# Side-chain replacements in a minibinder against MntR

The starting design was a 63-residue minibinder that laid its second and third helices against a largely helical surface of the transcriptional regulator MntR from Spirochaetota.

Target sequence: MQRSGEDYLEAVLALSEEHEKVRTTDVALRLGVSKPSVTRAMRNLSDGGYIEQEAYGDIKLTEKGRIKAAQIYFRHKTITTFLHEILGVDPEVAEADACLIEHDISNETMEKLAIFMRKLEEQG

Starting binder sequence: SSKRRRRLRKKLKILEKKYKNPSEFLDEIYEIFEEFDLDEEDIQEVYKVFADIFDESIKRERQ

Predicted starting complex, target first:
């Protein structure tokens, strides 16, 4: 999945916390992108089986989409915490960098990073 | 592999009942990665449970 596709999935998941129904307009506003860009991204995600568009344009995550979005959320939070809390990176920079890293990092690296962070917390 | 998967699923069921917020569950995912030798299917199950906790959190906020 391209970087932008995963960003859109994460955005839809986050918007689901704030809205009963998630619309193209909501996604466009949250990501700072045009509505046509959102429409193209939603079509690609739908083709991949990650979302469905309901009647009246509501965007819903499929089970595949929910699992992928949760994975991205986990990576995002873990990397952000590492960069900010452990390395001392400014919160806004850590957030931006985490968004870039989370798409290109392997499951193996994420697992070892998570274990490393837990060991540091135990050492106090 | 079948015994490992059963132990994992049992732990996930317990944790799902215990945690109501996704952020609180993150530390448990770290512990699961350390405790179990997970294959790709196991990892997907962990993320599925995480996604379910996320959905449950959303429902509670809307009530």
């Amino acid at each position: 999945m391209q970087r932008s596709g995963e960003d859109y999935l994460e955005a839809v998941l986050a918007l689901s916390e704030e809205h009963e129904k998630v619309r193209t307009t909501d996604v466009a506003l949250r990501l700072g992108v045009s509505k046509p860009s959102v429409t193209r991204a939603m079509r690609n995600l739908s083709d991949g089986g990650y979302i469905e568009q309901e009647a009246y344009g509501d965007i819903k995550l499929t089970e595949k989409g929910r699992i992928k979005a949760a994975q991205i959320y986990f990576r995002h939070k873990t990397i952000t915490t590492f960069l900010h809390e452990i390395l001392g990176v400014d919160p806004e920079v850590a957030e931006a960098d985490a968004c870039l890293i989370e798409h290109d990092i392997s499951n193996e690296t994420m697992e070892k990073l998570a274990i490393f962070m837990r060991k540091l917390e135990e050492q106090g | 592999s079948s015994k490992r998967r059963r132990r994992l699923r049992k732990k996930l069921k317990i944790l799902e009942k215990k945690y109501k917020n996704p952020s609180e569950f993150l530390d448990e995912i770290y512990e699961i990665f350390e405790e179990f030798d997970l294959d790709e299917e196991d990892i997907q199950e962990v993320y599925k449970v995480f996604a379910d906790i996320f959905d449950e959190s959303i429902k509670r906020e809307r009530q």

Binder residues Leu26, Ile29, Tyr30 and Phe33 of helix 2, with Tyr47 and Phe50 of helix 3, gathered around the target's Phe74. Salt bridges flanked this nonpolar cluster, joining binder Glu31 and Glu34 to target Arg118, and binder Asp52 and Asp55 to target Arg66.

All structures and binding effects described here were computed, not measured. Each variant was made from, and compared with, the best design up to that point, called the reference.

## Isoleucine in place of Phe33

With isoleucine in place of Phe33 in helix 2, predicted affinity was about the same. Both side chains lay against target Phe74, Glu111 and Ile115, which suggests that a branched aliphatic group could do the work of the ring. Phe33 was kept.

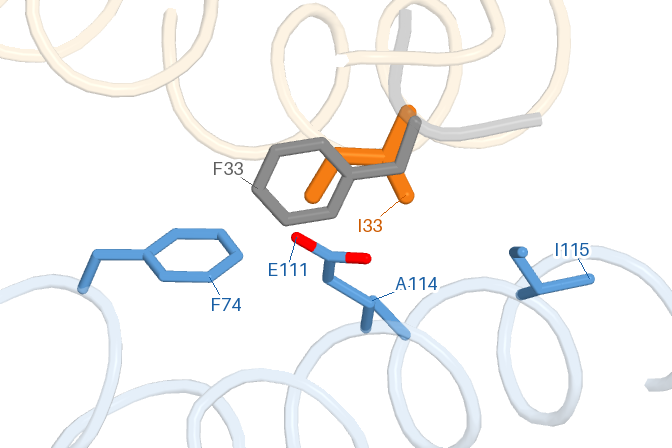
Isoleucine (orange) in place of Phe33 (gray), with target Phe74, Glu111, Ala114 and Ile115 in blue. Each close-up shows one of several predicted models, with close polar atoms joined by dashes; the description keeps to bonds found in a majority of the models.

## Arginine in place of Phe50

The variant with arginine in place of Phe50, in helix 3, ranked worse. The phenyl ring had covered target Ala70, Tyr73 and Phe74, whereas the variant could not be placed reliably. A charged group was probably a poor match for so nonpolar a patch, and phenylalanine stayed.

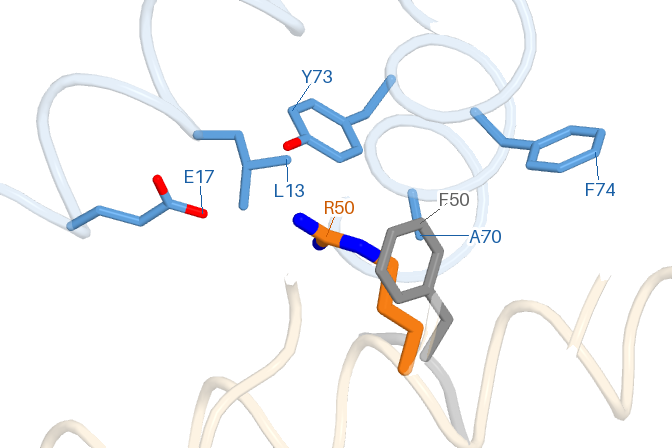
Arginine in place of Phe50, with target Leu13, Glu17, Ala70, Tyr73 and Phe74.

## Proline in place of Asp27

Computed binding went up with proline in place of Asp27 in helix 2. The aspartate had held its negative charge near target Glu121. Proline only grazed that residue, and binder Tyr30 gained contact with target Met117. Relief of charge repulsion may explain the gain. This variant became the reference.

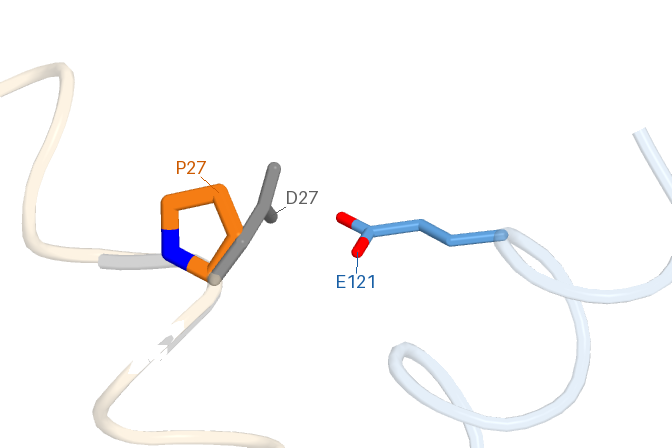
Proline in place of Asp27, beside target Glu121.

## Lysine in place of Arg62

Lysine in place of Arg62, near the binder's C-terminus, left the ranking essentially unchanged. In the reference, arginine hydrogen-bonded to the target backbone at Ser16 and His19 and rested on His19 and Glu20. Lysine kept only the Glu20 contact, so those hydrogen bonds appeared to add little. It was not carried forward.

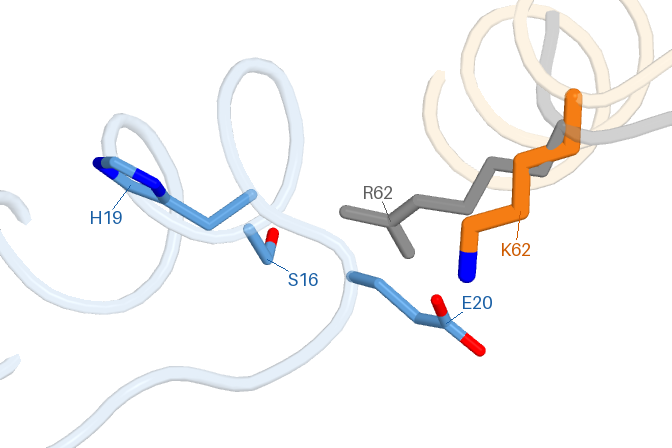
Lysine in place of Arg62, with target Ser16, His19 and Glu20.

## Asparagine in place of Arg62

Predicted affinity also held steady with asparagine in place of Arg62. The short, neutral amide gave up arginine's contacts and scarcely reached target Glu20. Neither length nor positive charge seemed necessary beside this target loop, and the reference retained arginine.

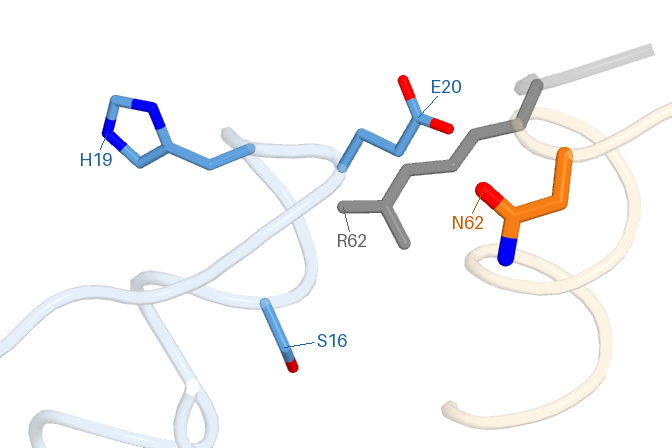
Asparagine in place of Arg62, with target Ser16, His19 and Glu20.

## Aspartate in place of Glu31

Aspartate in place of Glu31, in helix 2, ranked about level with the reference. The shorter acid preserved the packing and salt bridge with target Arg118. It also came near the like charge of target Glu122, and binder Tyr30 lost contact with target Met117, without evident net cost. Glu31 remained.

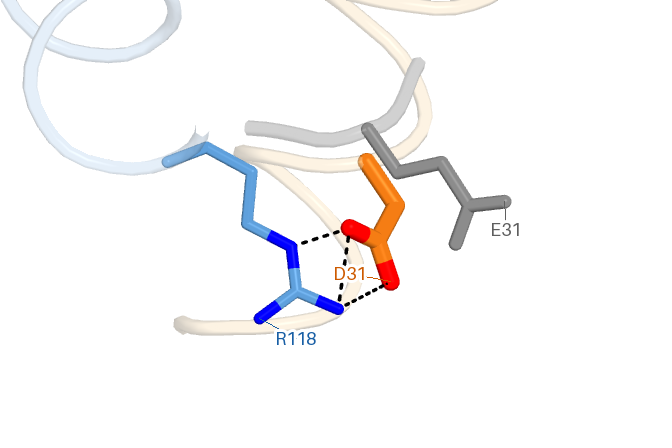
Aspartate in place of Glu31, beside target Arg118.

## Arginine in place of Glu31

Reversing the charge, with arginine in place of Glu31, made little difference to computed binding. Arginine still lay against target Arg118, but like charges now stood where the salt bridge had been. That bridge may have been worth little, as is common for ion pairs exposed to water. The reference was unchanged.

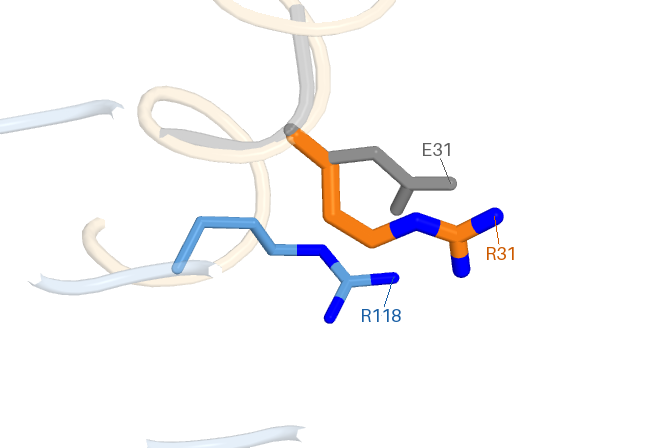
Arginine in place of Glu31, beside target Arg118.

## Tryptophan in place of Phe54

The variant carrying tryptophan in place of Phe54, in helix 3, ranked about the same. The indole kept phenylalanine's contacts with target Leu13, Glu17 and Tyr73 and added a hydrogen bond to Glu17. Losses elsewhere may have offset this: the backbone hydrogen bond from binder Ala51 to target Arg66, and the contact of binder Ile58 with target Ser16. Tryptophan was not adopted.

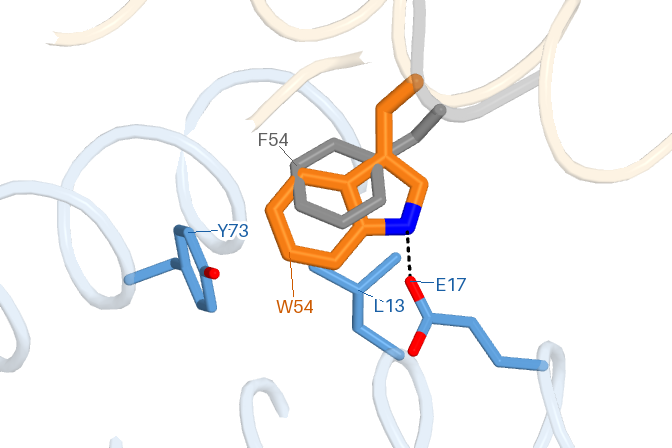
Tryptophan in place of Phe54, with target Leu13, Glu17 and Tyr73.

## Aspartate in place of Ser23

Predicted affinity was higher with aspartate in place of Ser23, early in helix 2. Serine had only brushed target Tyr73, whereas the carboxylate, a good acceptor for a phenolic hydroxyl, hydrogen-bonded to it. This apparently outweighed the loss of backbone hydrogen bonds linking binder Ala51 to target Arg66 and binder Arg62 to target Ser16 and His19. Asp23 joined Pro27 in the reference.

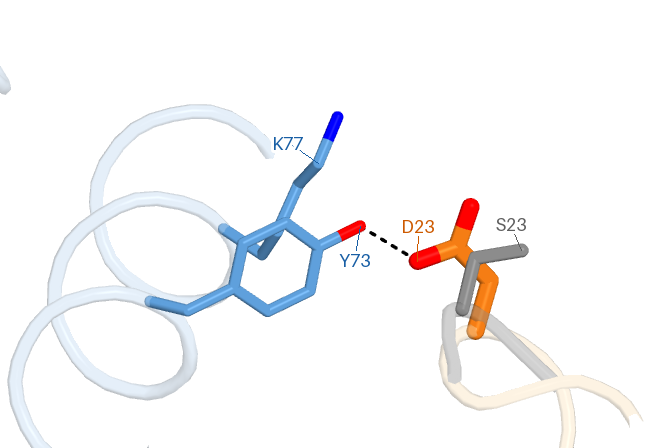
Aspartate in place of Ser23, with target Tyr73 and Lys77.

## Aspartate in place of Lys48

With aspartate in place of Lys48 in helix 3, computed binding went down. Both residues touched target Ile67, but lysine formed a salt bridge with target Glu63, where aspartate set acid against acid. The switch from attraction to repulsion was the likely cause, and lysine was retained.

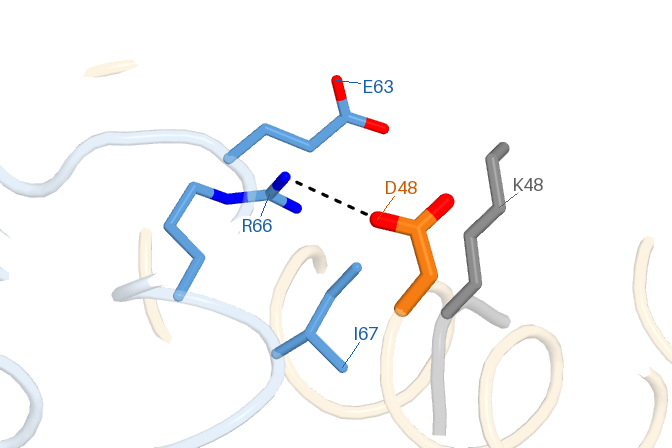
Aspartate in place of Lys48, with target Glu63, Arg66 and Ile67.

## Glutamine in place of Ile43

Glutamine in place of Ile43, in helix 3, ranked better. Isoleucine had made only marginal contact with target Glu111. Glutamine settled against that residue and hydrogen-bonded to both it and target Asn107, so an amide seemed to suit this polar spot better than a hydrocarbon. The replacement was carried forward.

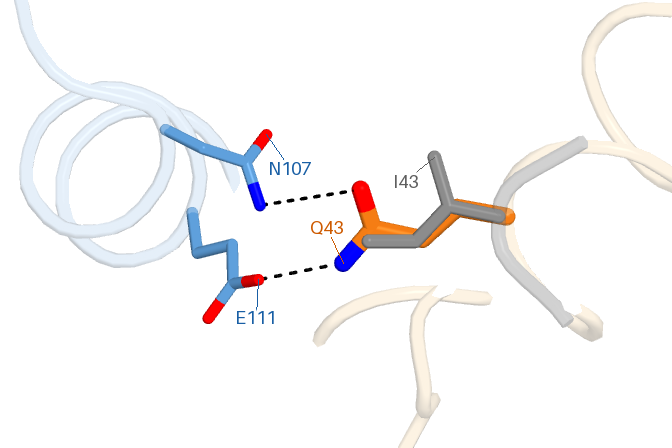
Glutamine in place of Ile43, with target Asn107 and Glu111.

## Lysine in place of Gln43

Lysine in place of the new Gln43 lowered predicted affinity. It formed a salt bridge with target Glu111 but gave up glutamine's hydrogen bonds to Asn107 and Glu111, perhaps the more valuable arrangement. Elsewhere, binder Phe33 shifted from target Ala114 to Ile115, while target Glu17 lost contact with binder Phe54 and came near the like charge of binder Glu61. Gln43 stayed.

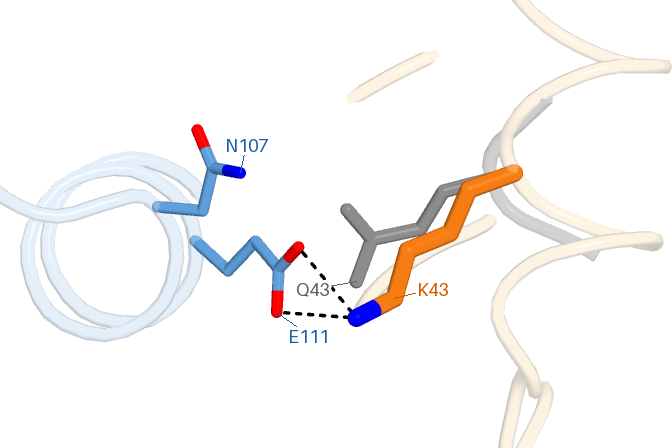
Lysine in place of Gln43, with target Asn107 and Glu111.

## Aspartate in place of Pro22

The variant with aspartate in place of Pro22 ranked far worse. Proline had hardly touched target Glu17, and no dependable placement emerged for the variant, so the contacts did not explain the loss. Proline may have helped to start helix 2, or the acid may have been repelled by Glu17. Pro22 was kept.

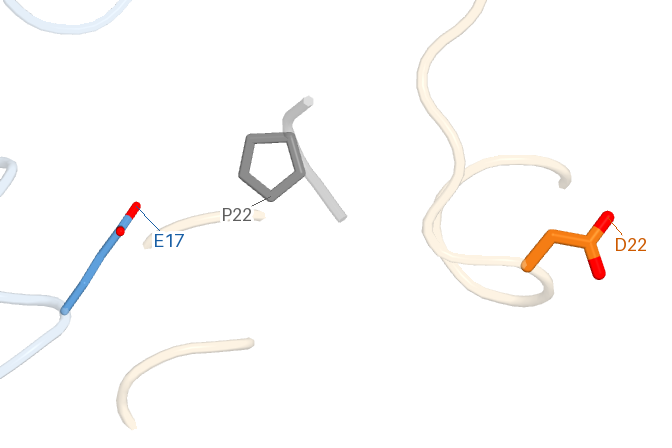
Aspartate in place of Pro22, overlaid on the reference pose near target Glu17.

## Tyrosine in place of Pro27

Computed binding went down with tyrosine in place of Pro27. Like proline, the large ring merely skimmed target Glu121, and the distant binder Asp55 lost its packing against target Arg66. The local contacts offered no explanation, although proline's constrained backbone might have mattered in addition to its lack of charge. Proline remained.

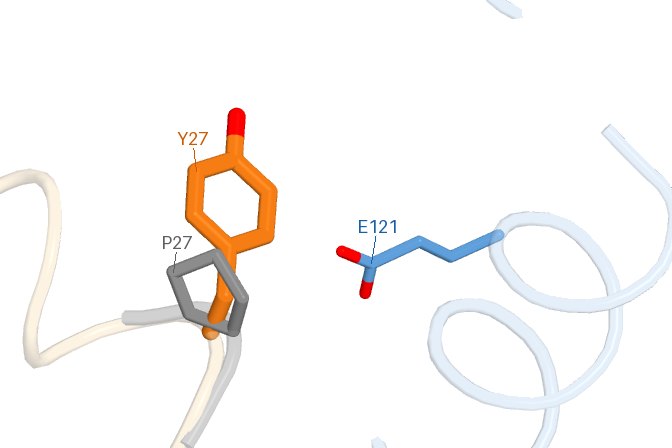
Tyrosine in place of Pro27, beside target Glu121.

## Aspartate in place of Phe54

Predicted affinity was lower with aspartate in place of Phe54. The ring's packing against target Leu13, Glu17 and Tyr73 vanished, leaving a negative charge near Glu17, and both changes probably hurt. Binder Tyr47 gained contact with target Ala70, while binder Ile58 parted from target Ser16. The replacement was dropped.

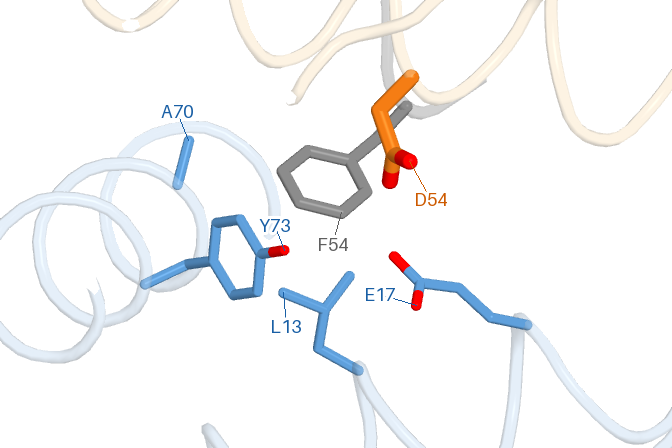
Aspartate in place of Phe54, with target Leu13, Glu17, Ala70 and Tyr73.

## Isoleucine in place of Phe54

With isoleucine in place of Phe54, the design ranked better. Isoleucine kept the contact with target Tyr73 and exchanged Leu13 and Glu17 for Ala70. Taken with the tryptophan and aspartate variants, this suggested a nonpolar site where fit counted for more than size. The variant became the reference.

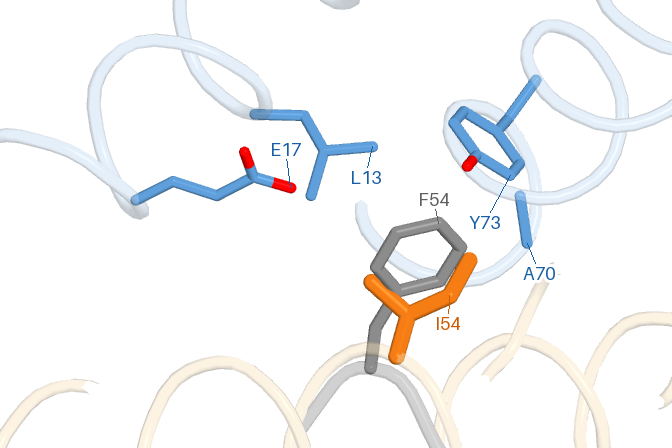
Isoleucine in place of Phe54, with target Leu13, Glu17, Ala70 and Tyr73.

## Glutamate in place of Ile29

Glutamate in place of Ile29, in helix 2, sent computed binding sharply down. Isoleucine had leaned on target Phe74, and the variant's position on the target was uncertain. A carboxylate is costly to withdraw from water and plausibly disrupted the nonpolar cluster. Ile29 was retained.

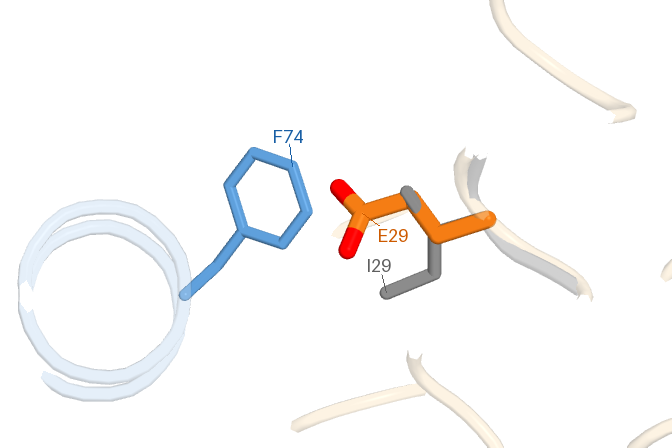
Glutamate in place of Ile29, beside target Phe74.

## Glutamine in place of Tyr47

Predicted affinity was far lower with glutamine in place of Tyr47 in helix 3. Tyrosine had spanned target Gln71 and Phe74. Glutamine stayed against Gln71 and hydrogen-bonded to its backbone but left Phe74, probably the main cost. Binder Gln43 also lost its hydrogen bond to target Glu111, while binder Ala51 gained contact with target Ile67. Tyrosine stayed.

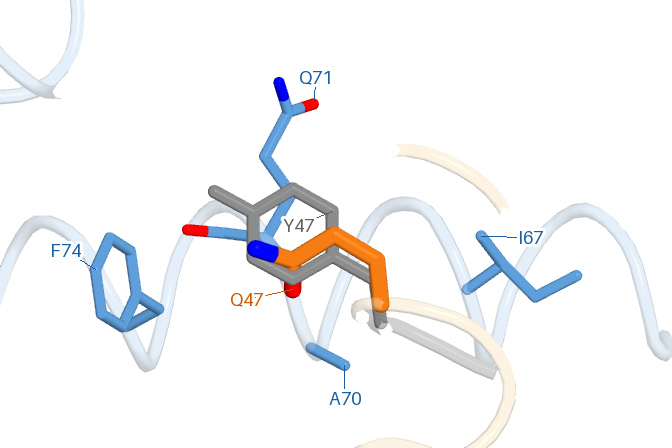
Glutamine in place of Tyr47, with target Ile67, Ala70, Gln71 and Phe74.

## Leucine in place of Ala51

Leucine in place of Ala51, in helix 3, ranked far worse. Alanine had sat against target Arg66 with a backbone hydrogen bond to it. Leucine touched both Arg66 and target Ala70 but lacked that bond. Binder Phe50 and Ile54 also lost contact with Ala70, and binder Asp52 lost its salt bridge to Arg66. The added bulk seemed to wedge the surfaces apart, and alanine was kept.

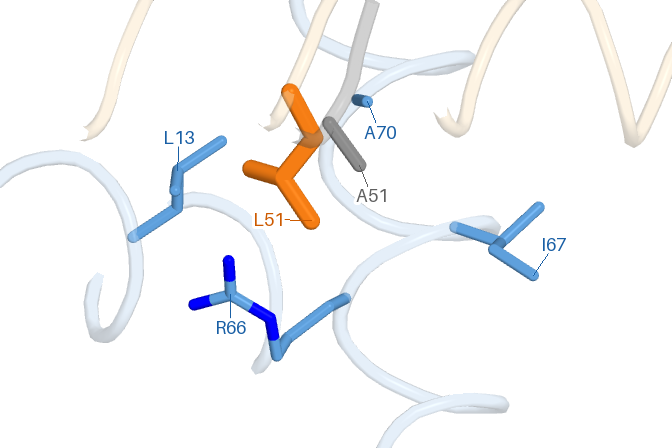
Leucine in place of Ala51, with target Leu13, Arg66, Ile67 and Ala70.

## The resulting design and the preferences of MntR

The best design overall combined Asp23, Pro27, Gln43 and Ile54. It ranked far better than the start, and its interface was predicted with confidence.

Final binder sequence: SSKRRRRLRKKLKILEKKYKNPDEFLPEIYEIFEEFDLDEEDQQEVYKVFADIIDESIKRERQ

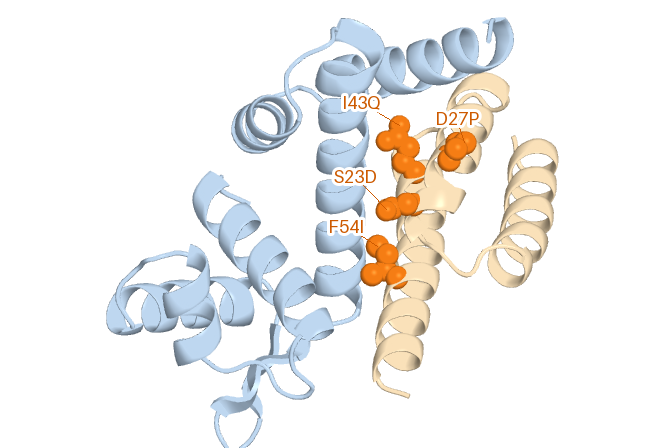
The final complex, with the target in pale blue, the binder in pale orange and the side chains that differ from the start as orange spheres.

The predictions favored a nonpolar center around target Ala70, Tyr73 and Phe74. On the binder, this meant aliphatic Ile29, aromatic Tyr47 and Phe50, a small residue at position 51, and isoleucine in preference to a ring at 54. Binder Leu26 and Tyr30 also lay against target Phe74 but were never varied.

Around that center, the favored binder residues were aspartate at 23 facing target Tyr73, glutamine at 43 facing Asn107 and Glu111, lysine at 48 facing Glu63, and prolines at 22 and 27. Binder positions 31, 33 and 62 tolerated the replacements tried.

The predictions argued against charged or smaller polar side chains in the nonpolar center, added bulk at binder position 51, and acidic residues close to target Glu17, Glu63 or Glu121.